A tryptophan set in a loop is the most distinctive residue of this site on a GNAT family acetyltransferase from a Lachnospiraceae bacterium. Tyrosines, a phenylalanine and glutamates share the surface, presenting both rings and negative charges to a 119-residue nanobody. All structures and binding effects described here are computed predictions, not experimental findings.

Target sequence: MAFHRKEFYSLLFYEYGEAYFASSDGMRARLAREPLQNVHWTPPDKRGPAVLLATWWTGPFAYAATPAEEMTSREFPYSEQGLDEAVAWLNGELDRYLAEKDRTQ

Starting nanobody: QVKLQESGGGLVQPGESLTLSCAVSVRDLIVMVMGWYRQAPGKQREMVASIGRNGSTYYLDSVKGRFTVSRDNTKNTVKLQMNSLKPEDTAIYYCNAILLDRTSEYRYWGQGTQVTVSS

A model of the two together, with the target as the first chain:
């Protein structure tokens, strides 16, 4: 099982100030526009700078209840290519997590 | 198939209140935004209020403080509470919804409900 790019929607989803949450094999992930705000009605030239912020953690709690020090985050360009890169990064982190988990079990 | 149906319009006196309601019937799409537009005779349609799935709102400046938009994500119902109505608020009010699948955005409109505020 893995994080599938098609499940993360297009950039349009993120323009509404929505965060996408996913999980795979004990890893939880969040992808969102940073800053997290609805810019759908803002003309593109007035939206200001933004990135896609990808975050993962392995604890049992939801994002809002998980301490920041237990989460790992990375920024990506705010674009369709940045979405591709963010999901690829999350899958790379998942592979590392699963390899480490197998070594300790 | 997506269906939007407005209700709650009518004729009122200045200063009175109305509540508009709209239900969005849909399958296999996420209802990202619901809201209300209005169009008075001879004018362009304008957005009055909108609300996102996460509760974020937008209001036309001339209705701020008088109108409140809310939504019920379980029923996919949006409501517009219109207080302190003025003759300038007279228009056909249209429910609007923005729906997403995994790749595309779709915009749907209701048939409209008349709001008339007598002068």
């Amino acid at each position: 099982m893995a994080f599938h790019r098609k499940e993360f929607y297009s950039l349009l989803f993120y323009e509404y100030g929505e965060a996408y949450f996913a999980s795979s094999d004990g890893m939880r992930a969040r992808l969102a526009r940073e800053p997290l705000q609805n810019v759908h009605w803002t003309p593109p030239d007035k939206r200001g700078p933004a990135v896609l912020l990808a975050t993962w953690w392995t604890g049992p709690f939801a994002y809002a209840a998980t301490p920041a020090e237990e989460m790992t985050s990375r920024e990506f360009p705010y674009s369709e290519q940045g979405l591709d890169e963010a999901v690829a990064w999350l899958n790379g982190e998942l592979d590392r997590y699963l390899a480490e988990k197998d070594r300790t079990q | 198939q997506v269906k939007l149906q407005e209700s709650g319009g009518g004729l009122v006196q200045p200063g009175e209140s109305l509540t508009l309601s709209c239900a969005v019937s849909v399958r296999d799409l996420i209802v990202m935004v619901m809201g209300w537009y209005r169009q008075a005779p001879g004018k362009q349609r304008e957005m009055v209020a909108s609300i996102g799935r996460n509760g974020s709102t937008y209001y036309l400046d001339s209705v701020k403080g008088r109108f409140t938009v809310s939504r019920d994500n379980t029923k996919n119902t949006v409501k517009l509470q219109m207080n302190s109505l003025k003759p300038e608020d007279t228009a056909i009010y249209y429910c609007n919804a923005i729906l997403l699948d995994r790749t595309s955005e779709y915009r749907y409109w209701g048939q409209g409900t008349q709001v008339t505020v007598s002068s």

Residues are numbered sequentially along each chain, not by an antibody scheme. At the start, the nanobody's first binding loop, CDR1, lays Ile30, Met32 and Val33 across target Tyr9, Phe13, Tyr16 and Trp41. CDR2 also meets Trp41 and pairs its Arg53 with target Glu18, while CDR3 extends Arg102 to target Glu7.

Round 1 changes Asp101 to Val in CDR3, and with this substitution the nanobody is predicted to bind worse. The aspartate only grazes target Tyr9, yet the variant cannot be placed reliably on the target. So faint a contact does not explain the loss, and the starting design stands.

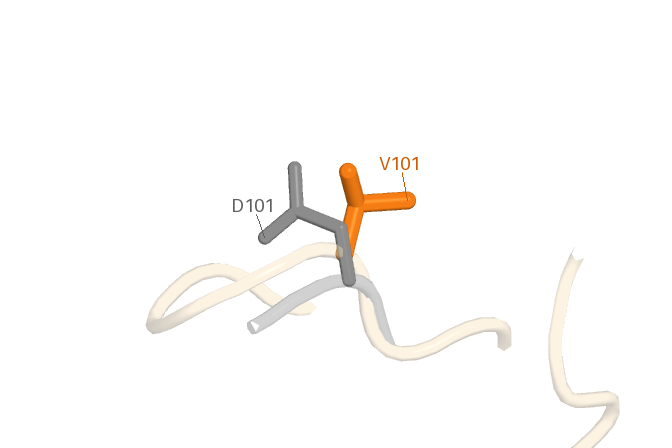
Asp101 to Val, with the old side chain gray and the new one orange; target residues, blue in other close-ups, are too distant to be drawn. Dashes in these pictures mark polar contacts in a single prediction; the text goes by what most predictions agree on, which may be fewer bonds.

Round 2 combines Met32 to Ile in CDR1 with Asn54 to Thr in CDR2, and the predicted effect on binding is favorable. Ile32 keeps methionine's contacts with target Tyr16 and Glu18 but leaves Phe13, which binder Ile30 now reaches. Thr54 gives up asparagine's hydrogen bonds to target Gly17 and Glu18. Better nonpolar packing in CDR1 may outweigh those bonds, although this round cannot separate the substitutions. Both are carried forward.

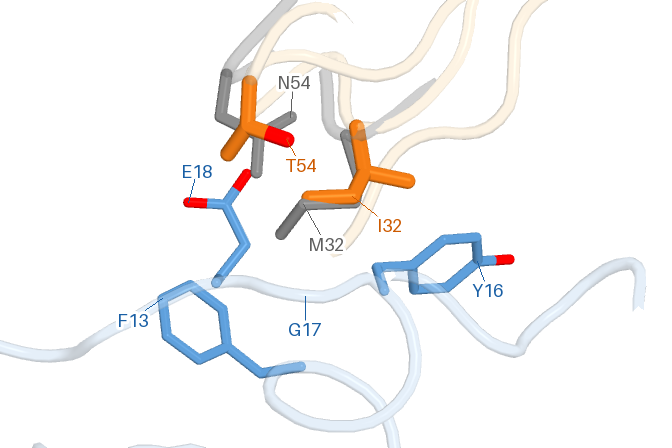
Met32 to Ile and Asn54 to Thr, with target Phe13, Tyr16, Gly17 and Glu18.

In round 3, the mutant with Ile32 to Val and Gly52 to His is predicted to have much lower affinity, and it is dropped. Ile32 had rested on target Tyr16 and Glu18, and Gly52 in CDR2 had just brushed Trp41. No dependable complex emerges. Valine may be too short, or the polar histidine ring may fit poorly beside the tryptophan.

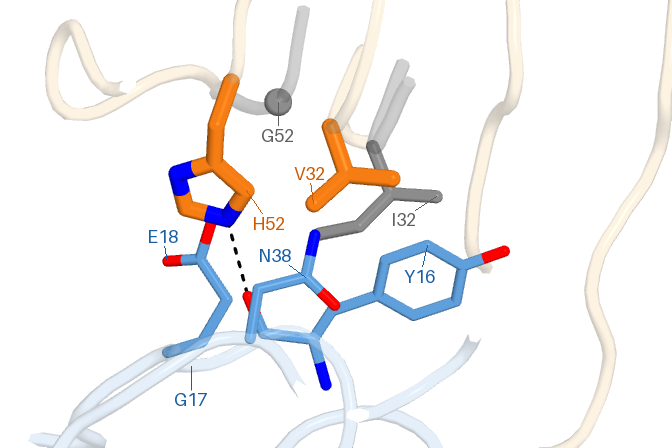
Ile32 to Val and Gly52 to His, with target Tyr16, Gly17, Glu18 and Asn38.

Carrying Ile32 to Trp and Arg53 to His in round 4, the nanobody is expected to bind far worse than the best design so far. Its placement becomes uncertain. A bulky indole could crowd target Tyr16, and histidine, short and mostly uncharged, is unlikely to reproduce arginine's salt bridge to target Glu18. Neither substitution is kept.

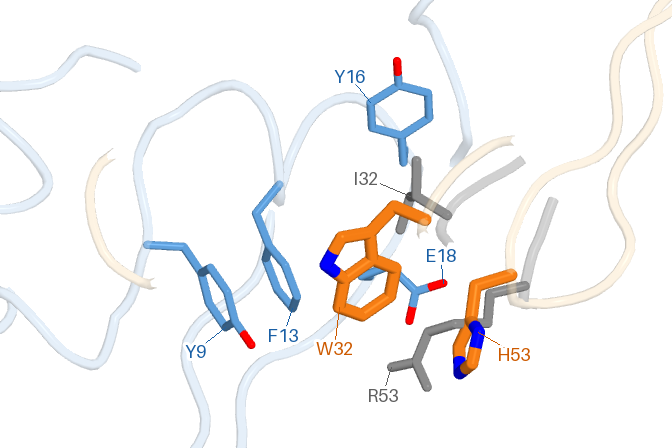
Ile32 to Trp and Arg53 to His, with target Tyr9, Phe13, Tyr16 and Glu18.

With Thr54 to Asn and Ser56 to Gly, both in CDR2, the modelled interaction is undermined in round 5. Asn54 recovers its hydrogen bond to the backbone of target Gly17. However, glycine loses serine's bond to target Asn38, and binder Tyr58 comes away from Trp41. The restored bond apparently cannot make up for these losses, and the pair is discarded.

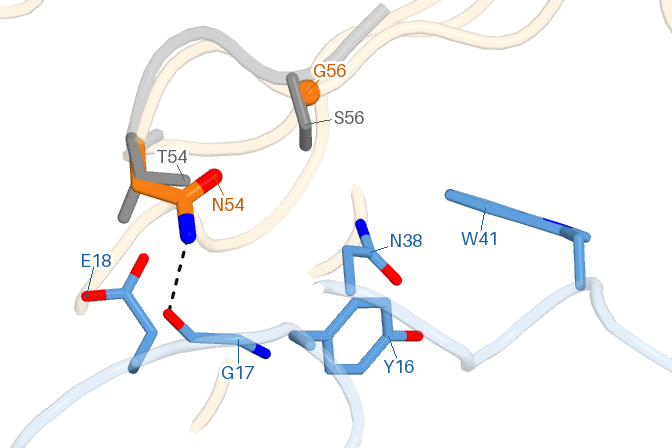
Thr54 to Asn and Ser56 to Gly, with target Gly17, Glu18, Asn38 and Trp41.

If Leu100 to Ala and Arg102 to Met are made in CDR3, as in round 6, predicted binding is far worse. Leu100 had covered target Leu12, Phe13 and Tyr16, while Arg102 had hydrogen-bonded to Tyr9 and the backbones of Glu7 and Ser10. The rejected variant yields no trustworthy structure. Alanine removes nonpolar surface and methionine removes charge and side-chain hydrogen-bond donors, so either could be responsible.

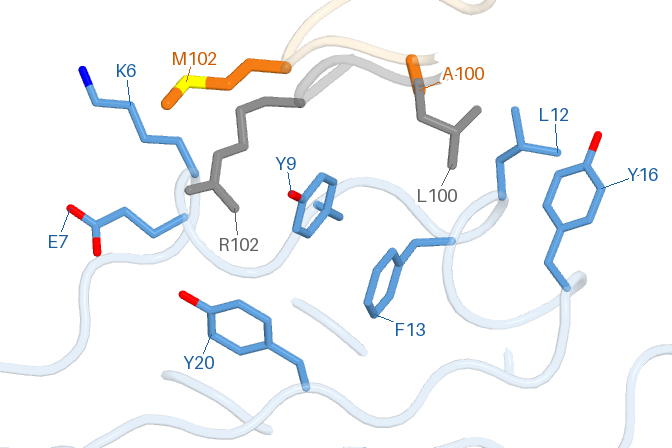
Leu100 to Ala and Arg102 to Met, overlaid on the earlier design's pose, with target Glu7, Tyr9, Leu12, Phe13 and Tyr16.

Round 7 pairs Val33 to Phe with Thr103 to Ser, and the computed effect on binding is unfavorable. Like valine, Phe33 lies against target Tyr16 and Trp41, and position 103 in CDR3 still only skims Ser10. Binder Ile32 and Ile98 gain contacts with target Phe13 and Tyr16, respectively, but Ser50 and Tyr58 leave Trp41, and Ser56 loses its bond to Asn38. The larger side chain may prop CDR2 away from the target. The round 2 design remains in place.

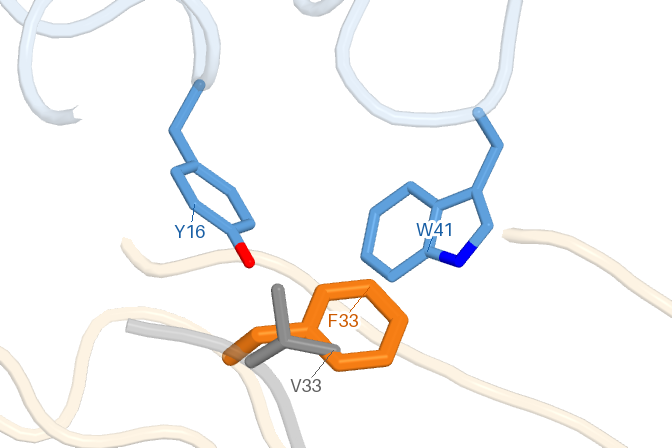
Val33 to Phe, with target Tyr16 and Trp41.

The round 8 mutant, Gly52 to Leu with Ser56 to Asp, is predicted to have much higher affinity. Where glycine hardly reached target Trp41, leucine fits against both Trp41 and Asn38. Asp56 loses serine's hydrogen bond and retains only a marginal contact with Asn38. Covering the broad indole with an aliphatic side chain is a plausible source of the gain, though neither substitution is tested alone. Both enter the best design so far.

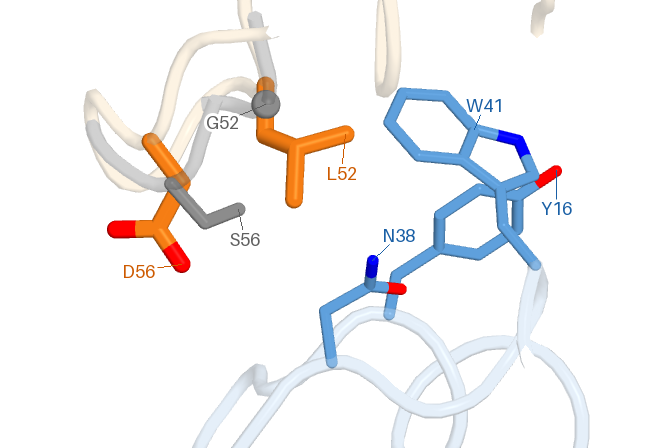
Gly52 to Leu and Ser56 to Asp, with target Tyr16, Asn38 and Trp41.

Carrying Arg53 to Pro and Asp56 to Thr in round 9, the nanobody is modelled as binding far worse than the best design so far. It has no well-defined position on the target and is set aside. Asp56 had little contact to lose, so suspicion falls on proline, which cannot form a salt bridge with target Glu18 and also constrains the loop backbone.

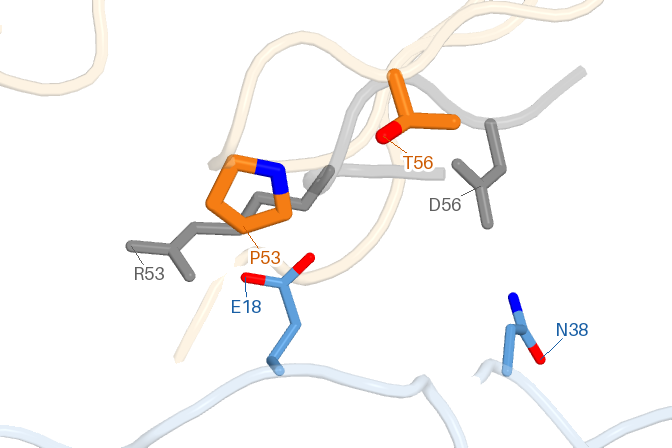
Arg53 to Pro and Asp56 to Thr, with target Glu18 and Asn38.

Through Arg53 to His alone, round 10 severely undermines the predicted interaction. Arginine had both lain against target Glu18 and paired with its charge, whereas histidine gives no reliable complex. This isolated substitution suggests that reach and positive charge matter here, and it may account for much of the loss in round 4. Arg53 stays.

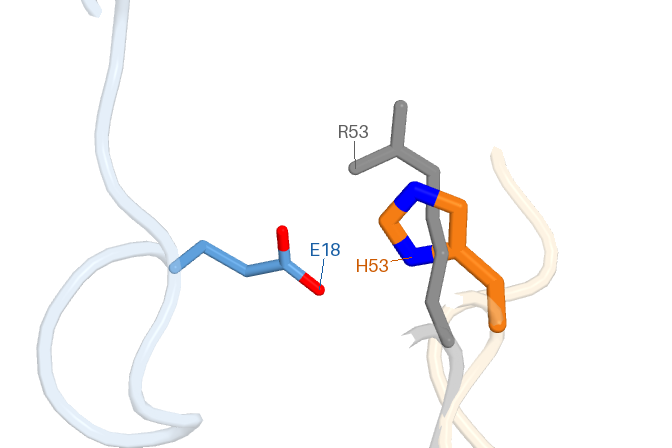
Arg53 to His, with target Glu18.

When round 11 makes Ile32 to Leu and Thr54 to Asn, the nanobody is expected to bind far worse. Ile32 had packed against target Tyr16 and Glu18, and Thr54 by now also leans on Glu18. The new contacts cannot be established. Leucine matches isoleucine in size but branches farther from the backbone, so shape may matter, although Asn54 could also contribute. Neither is retained.

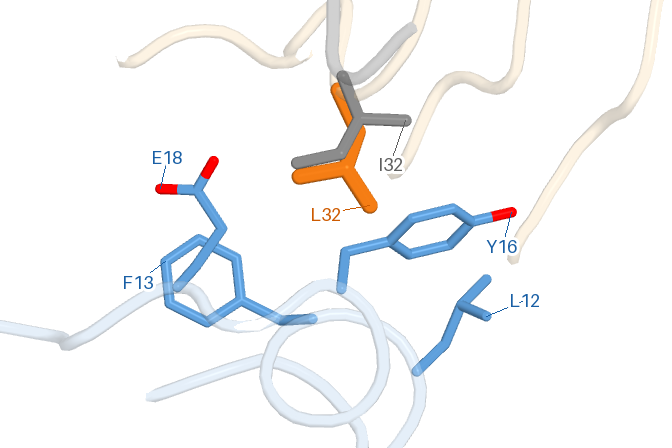
Ile32 to Leu, with target Leu12, Phe13, Tyr16 and Glu18.

Round 12 introduces Ile32 to Asn and Val33 to Leu, with a strongly unfavorable effect on computed binding. The original CDR1 neighbors both sit against target Tyr16, while their replacements leave the complex poorly defined. A polar amide may be costly to bury there, and leucine may be too large between target Tyr16 and Trp41. The round 8 design stands.

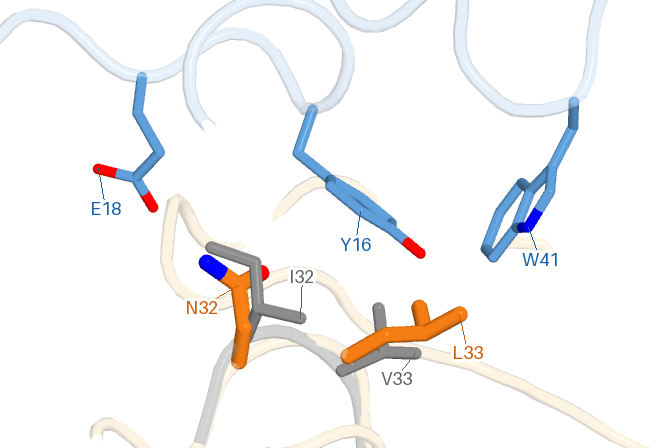
Ile32 to Asn and Val33 to Leu, overlaid on the earlier design's pose, with target Tyr16, Glu18 and Trp41.

In round 13, the single substitution Arg102 to Lys is predicted to enhance affinity. Lysine preserves the packing against target Glu7 and Tyr9 and the hydrogen bonds to the backbones of Glu7 and Ser10. It trades a hydrogen bond to Tyr9 for a salt bridge with Glu7. Its compact charged tip may suit this glutamate better, though arginine made that bridge in the starting design, so the explanation is tentative. Lys102 is carried forward.

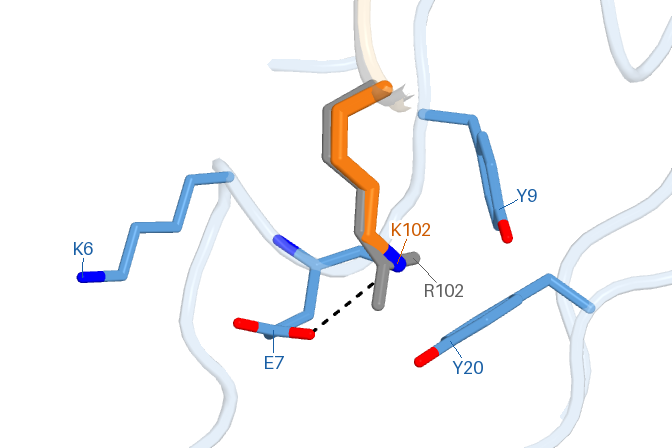
Arg102 to Lys, with target Lys6, Glu7, Tyr9 and Tyr20.

Carrying Ile32 to Met in round 14, the nanobody is predicted to bind far worse than the best design so far. Methionine keeps the contacts with target Tyr16 and Glu18 and reaches Phe13 again, but binder Ile30 loses its hold on that ring. This reverses the exchange seen in round 2 and isolates the value of isoleucine, which is kept. Shorter and less flexible, it probably leaves room for Ile30 to pack.

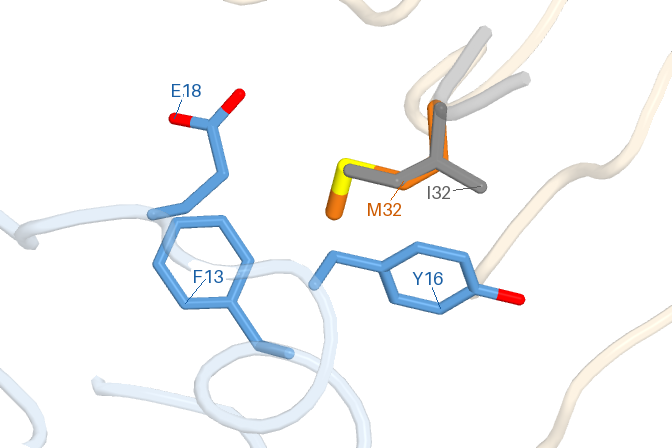
Ile32 to Met, with target Phe13, Tyr16 and Glu18.

With Ile32 to Tyr and Thr103 to Tyr in round 15, the modelled interaction is greatly weakened. No credible arrangement is found, and both substitutions are dropped. Thr103 had been only at the fringe of target Ser10 and Leu12, whereas Ile32 had rested on Tyr16 and Glu18. Crowding at position 32 is a reasonable guess, though a ring at 103 might also interfere.

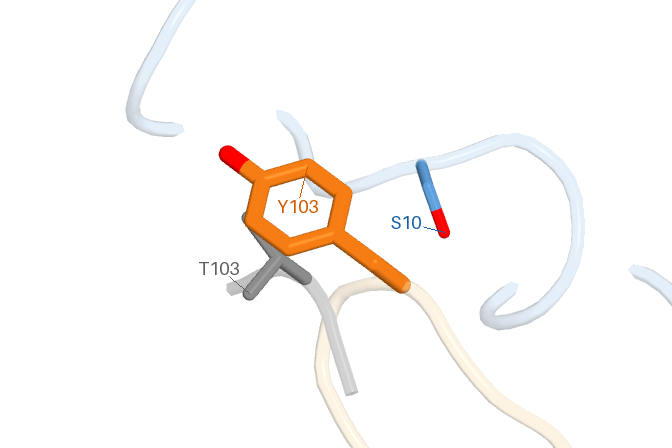
Thr103 to Tyr, with target Ser10.

If Val33 to Met and Lys102 to Asn are made, as in round 16, binding is expected to be far worse. Met33 leaves target Trp41 and merely grazes Tyr16 and His40. Asn102 loses the salt bridge and packing, holding only a hydrogen bond from its backbone to target Ser10. CDR2 contacts shift too: Leu52 moves from target Asn38 and Trp41 to Val39 and His40, Ser50 bonds to His40, and Tyr58 loses a hydrogen bond it had acquired to Asn38. With both patches disturbed, the loss cannot be apportioned, and neither substitution is kept.

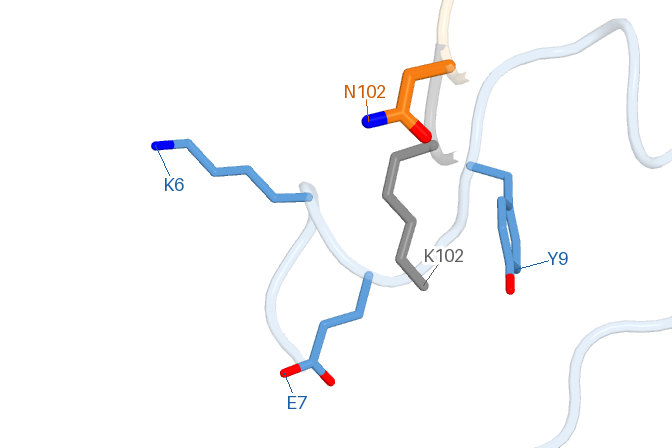
Lys102 to Asn, with target Lys6, Glu7 and Tyr9.

Round 17 joins Tyr58 to Phe with Asp101 to Glu, and the predicted effect on binding is strongly unfavorable. Phe58 still meets target Trp41 but lacks the hydroxyl that bonded to Asn38, and Glu101 makes no lasting contact. Elsewhere, binder Ile30 leaves target Phe13, Leu100 leaves Tyr16, and Lys102 loses its bond to the Glu7 backbone. These conservative substitutions seem to loosen the interface widely, with the share of each unknown, and both are rejected.

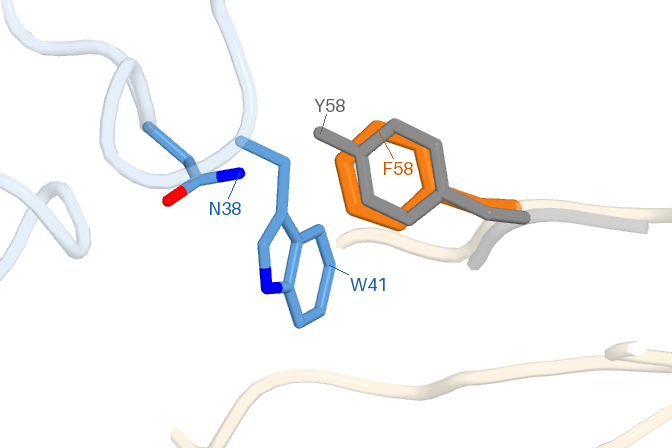
Tyr58 to Phe, with target Asn38 and Trp41.

The best design overall is that of round 13, combining Met32 to Ile, Gly52 to Leu, Asn54 to Thr, Ser56 to Asp and Arg102 to Lys. It is predicted to bind far better than the start, and its interface is modelled with confidence.

Final nanobody: QVKLQESGGGLVQPGESLTLSCAVSVRDLIVIVMGWYRQAPGKQREMVASILRTGDTYYLDSVKGRFTVSRDNTKNTVKLQMNSLKPEDTAIYYCNAILLDKTSEYRYWGQGTQVTVSS

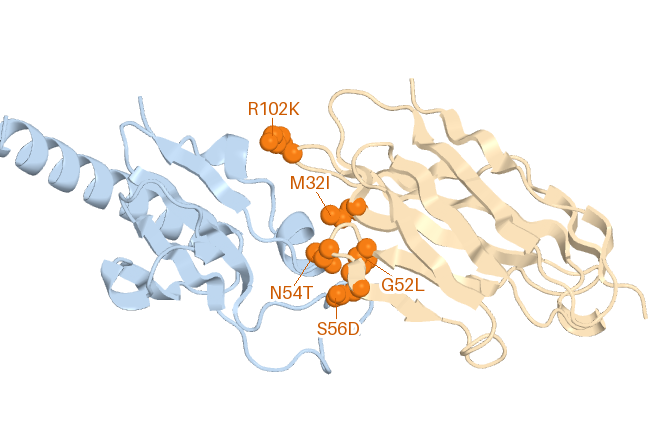
The whole final complex, with the target pale blue, the nanobody pale orange and the side chains that differ from the start as orange spheres.

Against this target, the predictions favor branched aliphatic side chains over the aromatic rings: binder Ile30 on target Tyr9 and Phe13, Ile32 on Tyr16, Val33 between Tyr16 and Trp41, Leu52 on Trp41, and Leu100 on Phe13 and Tyr16. They favor long, positively charged partners for the target's glutamates, Arg53 for Glu18 and Lys102 for Glu7, along with a tyrosine at binder position 58 that can both touch Trp41 and bond to Asn38. The evidence is most direct where single substitutions test it: lysine is preferred to arginine at 102, while methionine at 32, histidine at 53 and valine at 101 are best avoided. Paired substitutions argue, less directly, against other replacements for Ile32, larger residues at 33, trimming Leu100, and removing either the charge at 102 or the hydroxyl at 58.